# Shaping a nanobody against a bacterial ammonia monooxygenase

The target is a bacterial protein listed as ammonia monooxygenase, possibly just one domain of it. Its binding site combines strands, nearby loops and an acidic C-terminal tail.

Target sequence: MSKVREIKSSLNETKLLFECPGCGYAHVVDSRWNFNDDFDKPTFSPSVLVNKDDSTRRCHSFVTDGKIRFLDDCYHELAGKTVDLPDLDLDEWE

Starting nanobody: QVQLVETGGGLVQAGGSLRLSCAASGRSISNAPMAWFRQAPGTEREFVALINRVDRTNYADSVKGRFVISRDNDKNMAYLQMNSLKSEDTAIYYCGAARYLDADLYDDAEGYKYWGQGTQVTVSS

The predicted pose of the binder on its target:
Amino acid sequence: MSKVREIKSSLNETKLLFECPGCGYAHVVDSRWNFNDDFDKPTFSPSVLVNKDDSTRRCHSFVTDGKIRFLDDCYHELAGKTVDLPDLDLDEWE
Amino acid sequence: QVQLVETGGGLVQAGGSLRLSCAASGRSISNAPMAWFRQAPGTEREFVALINRVDRTNYADSVKGRFVISRDNDKNMAYLQMNSLKSEDTAIYYCGAARYLDADLYDDAEGYKYWGQGTQVTVSS
Repeated sequence: MSKVREIKSSLNETKLLFECPGCGYAHVVDSRWNFNDDFDKPTFSPSVLVNKDDSTRRCHSFVTDGKIRFLDDCYHELAGKTVDLPDLDLDEWE
Repeated sequence: QVQLVETGGGLVQAGGSLRLSCAASGRSISNAPMAWFRQAPGTEREFVALINRVDRTNYADSVKGRFVISRDNDKNMAYLQMNSLKSEDTAIYYCGAARYLDADLYDDAEGYKYWGQGTQVTVSS
């Protein structure tokens, strides 16, 4: 089951989207990240950092082999924990 | 396809309350991010409130403490309880939804793929 999907920016750049179980939003990475090309067990490097300068919404994680490990500086209750990335349901709204 | 229909708008005096409803049909939207935006004549759509997949909420500063977003996943409904209404709250209110909402676009209309037709809220002094 895919945990990542490709999307296109307005500049026709390919980006990758995954659902974050901690904050309840999707996160988007681009060509600045290395991706192992495995949509079922994705690995991205380096870490994913969202809202770096706003500690009330900061989410900081490593995505490895289909799991997401949250660092302690995340604002949500999964800080410091590792969980599976959610499978994406890609077809019902598209 | 997902279809969204807003109801509950109307004319109300300043200081009053209204409750808006957003009914979804066509497909299940269970736990999908849902938001309310509003638009007054001559302006862009303005973010009002969001409830995301894990039920975290966000509010525009202009409505904090007065408006409450909620949802009922069993009924495929989202709600906006609007209290202490002011004349500046007069607008068409739109319900929006996204399958997956980019964290960077939660308060931007571009983050939402599906929209209702809008319901008019008019607050008289």

All structures and binding effects described here come from computation, not from measurements at the bench. Residues are numbered sequentially along each chain, without an antibody numbering scheme. Each round mutates the current lead, the best binder so far, which is initially the starting nanobody.

## CDR3 along the target's strands

Round 1 puts glycine in place of the binder's Asp102, which grazes target Ala26 and Val28, and aspartate in place of Tyr106, which rests on target Tyr25 and Arg57. Is this likely to make the binder stickier?

Prediction: No, likely far less sticky. The variant has no reliable pose. Losing an aromatic contact or loosening the loop with glycine could each be responsible.

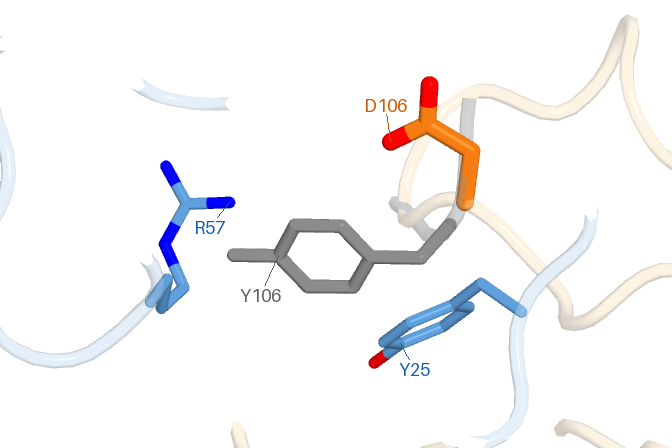
Aspartate in place of Tyr106, laid onto the lead's pose near Tyr25 and Arg57, with the old side chain gray, the new one orange and target residues blue. Dashes in these pictures mark polar contacts in a single prediction; the text follows the consensus of the predictions, so the two can differ.

Round 2 puts lysine in place of Tyr100, which lies against target Leu17, Glu19 and Leu88 and hydrogen-bonds to the Asp89 backbone. Is this variant worse at binding than the current lead?

Prediction: Yes, far worse. No dependable pose emerges. Despite the acids nearby, a slender, charged chain probably covers the two leucines less well than a ring does.

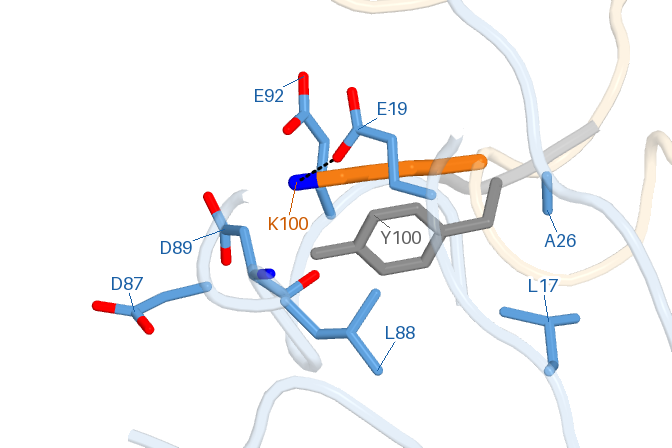
Lysine in place of Tyr100, with target Leu17, Glu19, Leu88 and Asp89.

Round 3 puts arginine in place of the same Tyr100. Is it correct to say that this variant outperforms the current lead?

Prediction: Incorrect; it underperforms. Arginine keeps tyrosine's contacts and forms salt bridges with target Glu19 and Glu94. However, it sits near the target's positive Arg5, and binder Arg99 loses its hydrogen bond to the Asp89 backbone. These costs and the missing ring may outweigh the new charge pairs.

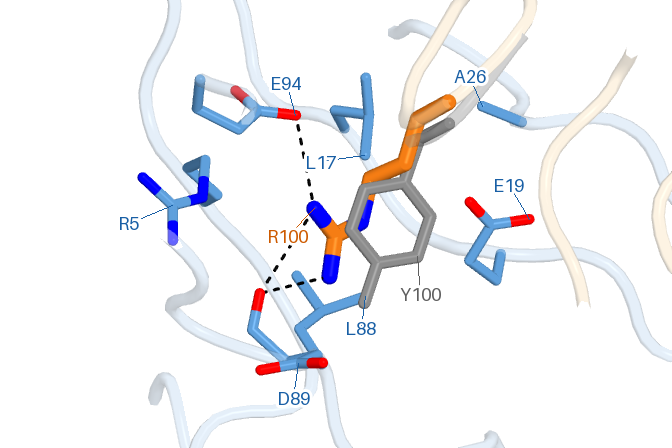
Arginine in place of Tyr100, with target Arg5, Leu17, Glu19, Leu88, Asp89 and Glu94.

Round 4 combines lysine in place of Tyr100, beside the target's leucines, with phenylalanine in place of Tyr106, on target Tyr25 and Arg57. Does the pair do anything to binding?

Prediction: Yes, it weakens it greatly, leaving no trustworthy pose. Lysine alone does the same, so this says little about phenylalanine at 106.

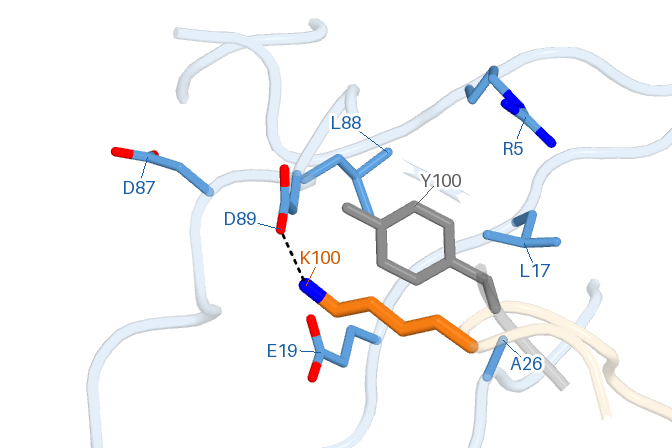
Lysine in place of Tyr100, with target Arg5, Leu17, Glu19 and Leu88.

Round 5 puts proline in place of Asp104, which only brushes target Val50 and Asn51. True or false: this variant would outperform the current lead.

Prediction: False, it would underperform badly, with no settled pose. Such light contacts do not explain the loss. Proline may distort the loop beside binder Ala103, whose backbone pairs with target Ala26.

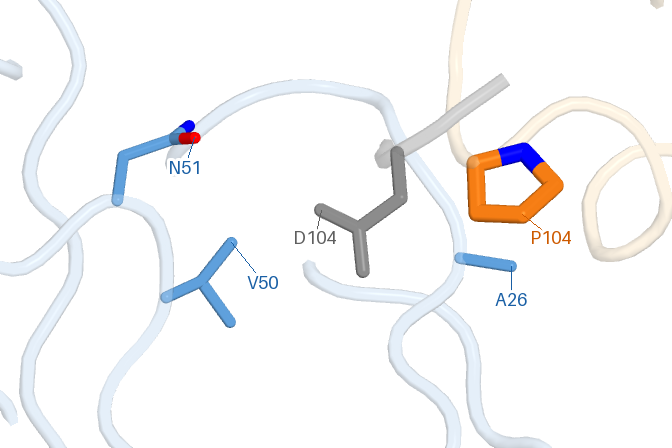
Proline in place of Asp104, laid onto the lead's pose near target Ala26, Val50 and Asn51.

## Around the target's Tyr25 and Ala26

Round 6 puts isoleucine in place of Leu50, a CDR2 residue resting against target Tyr25. Is this likely to make the binder stickier?

Prediction: Yes, likely stickier, and Ile50 joins the lead. It only skims Tyr25, and binder Arg99 loses its hydrogen bond to the target's Asp89 backbone, so the contacts do not explain the gain. Isoleucine may suit the nanobody's own structure better.

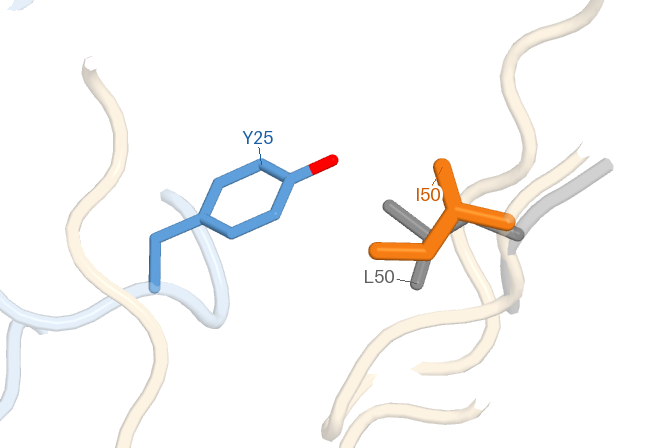
Isoleucine in place of Leu50, beside target Tyr25.

Round 7 puts phenylalanine in place of Leu101, which leans on target Tyr25 and pairs backbones with Ala26, and serine in place of Tyr106, which contacts target Tyr25 and Arg57. Is this variant worse at binding than the current lead?

Prediction: Yes, far worse, with no credible pose. Both mutations alter the cover over Tyr25, one adding bulk and one removing it, and their effects cannot be separated.

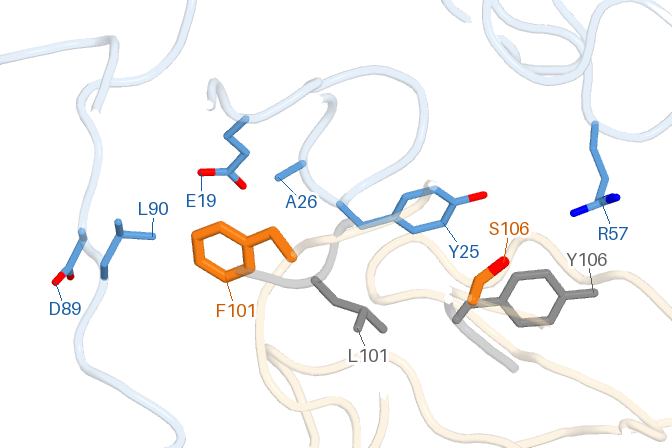
Phenylalanine in place of Leu101 and serine in place of Tyr106, with target Tyr25, Ala26 and Arg57.

Round 8 puts phenylalanine in place of Tyr100, which still contacts target Leu17, Glu19 and Leu88 and bonds to the Asp89 backbone. Is it correct to say that this variant outperforms the current lead?

Prediction: Incorrect; it underperforms. The ring keeps its packing and reaches target Leu90, while binder Arg99 gains a salt bridge with Glu19. But the hydrogen bond to Asp89 disappears along with the hydroxyl. Together with the arginine result, this suggests that the position needs both a ring and a hydrogen-bond donor.

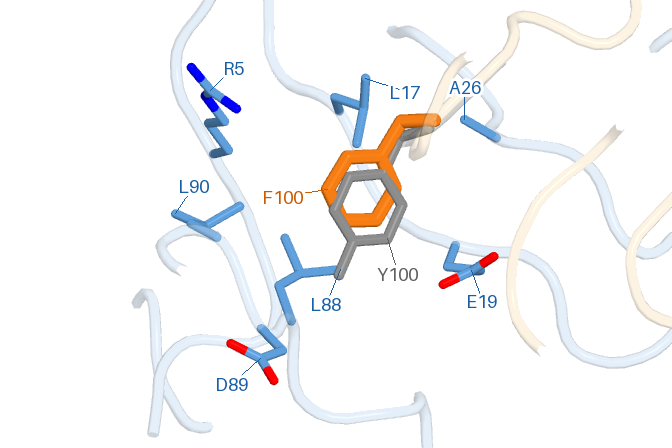
Phenylalanine in place of Tyr100, with target Leu17, Glu19, Leu88, Asp89 and Leu90.

Round 9 puts leucine in place of Arg99, which now lies against target Glu92 and Trp93 and forms a salt bridge with Glu92. It also puts glutamate in place of Ala103, which contacts target Tyr25 and pairs backbones with Ala26. Do these mutations do anything to binding?

Prediction: Yes, they strengthen it, and both are carried forward. Glu103 keeps alanine's contacts and adds a hydrogen bond to target Asn51 and a salt bridge with Arg57. Leu99 retains only the packing against Glu92. An acid matching Arg57 is a plausible source of the gain, though neither mutation is tested alone.

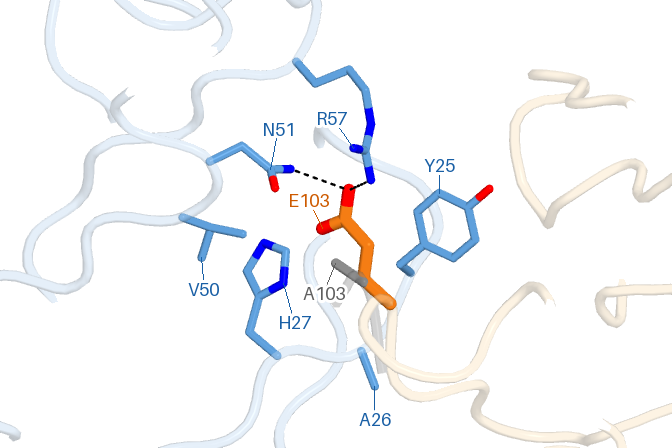
Glutamate in place of Ala103, with target Tyr25, Ala26, Asn51 and Arg57.

Round 10 puts arginine in place of that Glu103, the partner of target Asn51 and Arg57, and glutamine in place of Lys113, which grazes target Glu92. True or false: this variant would outperform the current lead.

Prediction: False, it would underperform. Arg103 keeps the hydrogen bonds and adds packing on target His27 and Val50, but now faces Arg57 with a like charge. Gln113 just brushes target Trp93, and binder Arg56 loses a hydrogen bond to the Cys23 backbone. Repulsion is a likely cause, although the glutamine may contribute.

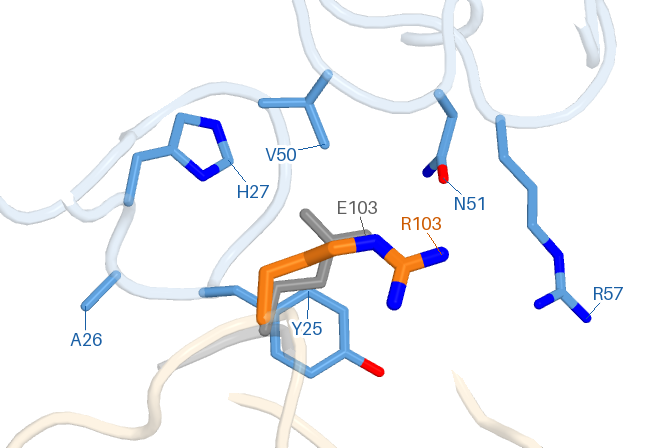
Arginine in place of Glu103, with target Tyr25, His27, Val50, Asn51 and Arg57.

## The target's tail and neighbouring surfaces

Round 11 puts tyrosine in place of Arg27, a CDR1 residue that forms a salt bridge with target Asp89 and lies against Asp91. It also puts valine in place of Ile50, which skims target Tyr25. Is this likely to make the binder stickier?

Prediction: No, likely far less sticky. Tyr27 finds no lasting contact, Val50 still skims Tyr25, and binder Arg56 loses its bond to the target's Cys23 backbone. Removing a positive charge beside the acidic tail probably hurts, but position 50 can matter despite its light contact, so valine may share the blame.

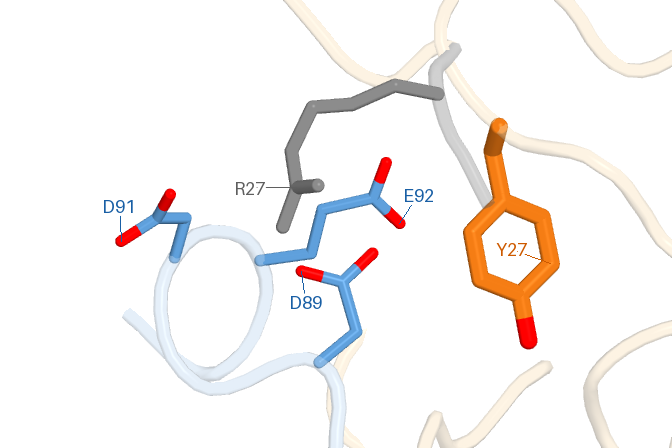
Tyrosine in place of Arg27, with target Asp89, Asp91 and Glu92.

Round 12 puts phenylalanine in place of Tyr100, which contacts target Leu17, Glu19, Leu88 and Asp89, and glutamine in place of Leu101, which lies on target Tyr25 and pairs with Ala26. Is this variant worse at binding than the current lead?

Prediction: Yes, far worse, and its pose is uncertain. Phenylalanine alone costs less in an earlier lead, which suggests that a polar side chain against Tyr25 adds to the damage.

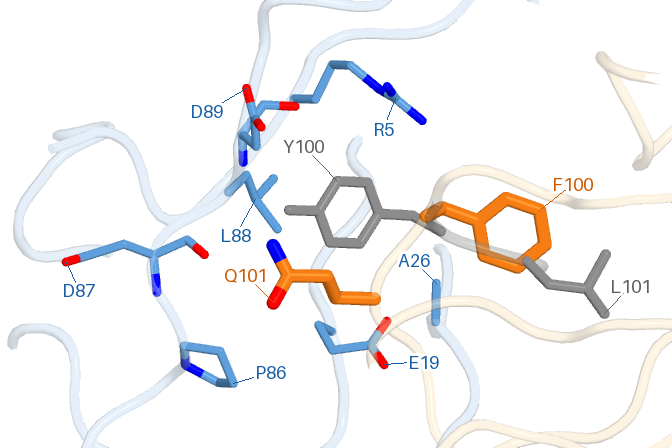
Phenylalanine in place of Tyr100 and glutamine in place of Leu101, laid onto the lead's pose near target Glu19, Ala26, Leu88 and Asp89.

Round 13 puts histidine in place of Pro33, which grazes target Gly24, and lysine in place of Leu99, which rests on target Glu92. Is it correct to say that this variant outperforms the current lead?

Prediction: Incorrect; it underperforms by a wide margin. His33 meets target Tyr25, Lys99 meets Trp93, and binder Arg27 and Ala32 gain contacts with the tail. These additions do not explain the loss. Proline may be needed to shape CDR1, but the lysine cannot be ruled out.

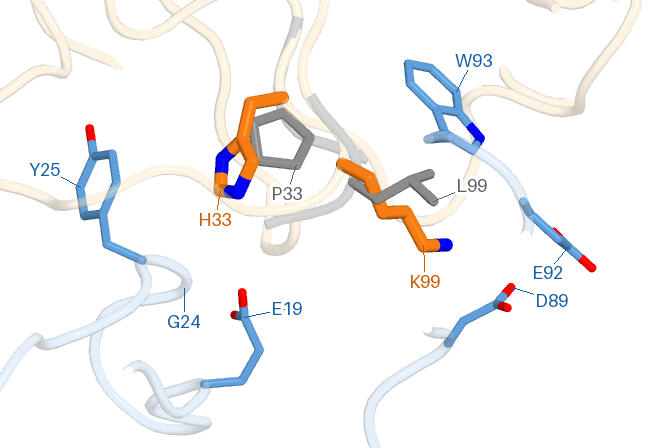
Histidine in place of Pro33 and lysine in place of Leu99, with target Gly24, Tyr25, Glu92 and Trp93.

Round 14 puts proline in place of Asp102, which now rests on target Val28. Does this do anything to binding?

Prediction: Not really, it is about neutral, and Asp102 stays. Proline also rests on Val28. Binder Tyr100 and Tyr114 gain contacts with the tail, while Glu103 and Arg56 lose hydrogen bonds to the target's Ala26 and Cys23 backbones. The gains and losses may cancel.

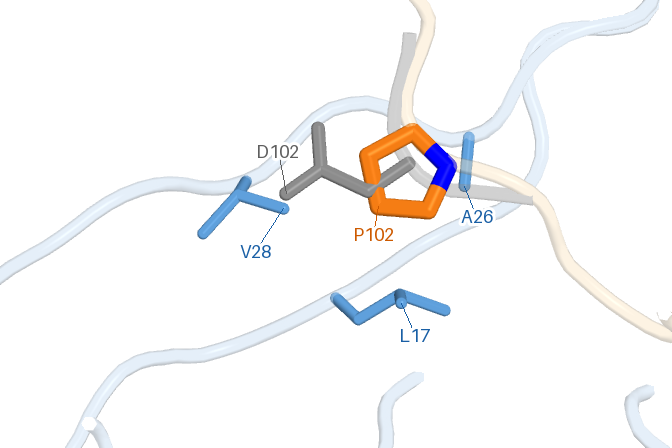
Proline in place of Asp102, with target Leu17, Ala26 and Val28.

## Beside the target's Gly24 and Trp93

Round 15 puts leucine in place of Val54, which sits on target Gly24, and valine in place of Ala98, which has no lasting target contact. True or false: this variant would outperform the current lead.

Prediction: True, it would outperform it, and both mutations are kept. Leu54 still covers Gly24, and Val98 brushes target Trp93. Binder Asn52 gains a hydrogen bond to the Gly24 backbone, and Arg56 gains one to target Tyr75. The larger side chains may seat the loops better, though neither can be credited alone.

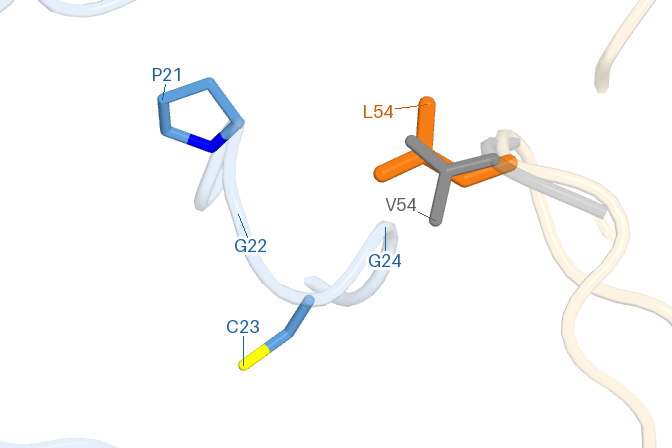
Leucine in place of Val54, with target Pro21, Gly22, Cys23 and Gly24.

Round 16 puts phenylalanine in place of Leu99, which now lies against target Trp93 and Glu94. Is this likely to make the binder stickier?

Prediction: No, likely about unchanged, so Leu99 stays. The ring rests on target Glu92 instead. Binder Arg27 trades its salt bridge with Asp91 for a bond to that residue's backbone, Lys113 bonds to the Trp93 backbone, and Asn52 loses its bond to Gly24. The tail seems able to rearrange around either side chain.

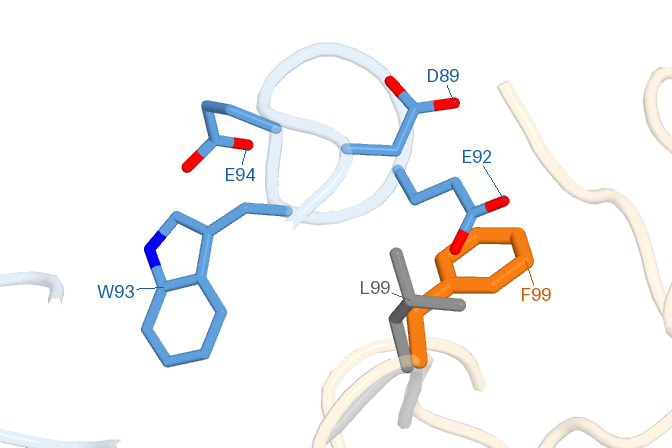
Phenylalanine in place of Leu99, with target Asp89, Glu92, Trp93 and Glu94.

## The whole interface

The best design comes from round 15 and carries Ile50, Leu54, Val98, Leu99 and Glu103. It is predicted to bind far better than the starting nanobody, with a confidently modelled interface.

Final nanobody: QVQLVETGGGLVQAGGSLRLSCAASGRSISNAPMAWFRQAPGTEREFVAIINRLDRTNYADSVKGRFVISRDNDKNMAYLQMNSLKSEDTAIYYCGAVLYLDEDLYDDAEGYKYWGQGTQVTVSS

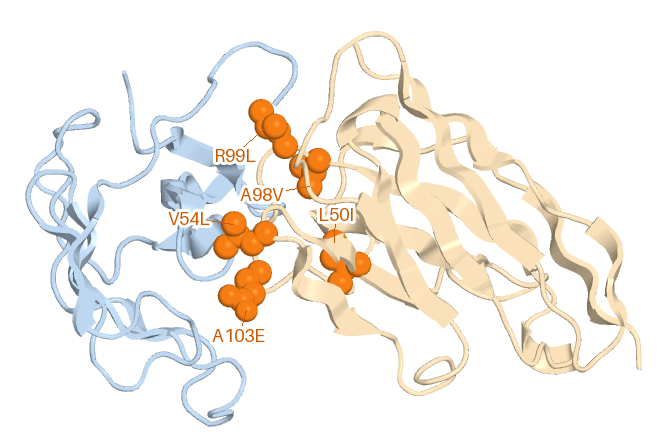
The final complex, with the target pale blue, the binder pale orange and the side chains that differ from the start as orange spheres.

The predictions favor a binder whose CDR3 pairs backbones with target Ala26 through positions 101 and 103. They favor tyrosine at 100, covering target Leu17 and Leu88 while bonding to the Asp89 backbone, and an acid at 103, facing target Asn51 and Arg57. Binder Leu101 and Tyr106 cover target Tyr25 and seem worth keeping, although they are only ever changed alongside other mutations.

In CDR2, the favored design has isoleucine at 50, leucine at 54, and the untested Asn52, Arg53 and Arg56 engaging target Glu19, Gly22 to Tyr25, Tyr75 and Glu77. Near the tail it keeps Arg27 against the target's acids and accepts leucine or phenylalanine at 99.

The predictions argue against lysine, arginine or phenylalanine at 100 and proline at 104, although proline is tolerated at 102. Less certainly, they discourage a positive charge at 103 and the loss of Arg27 or Pro33.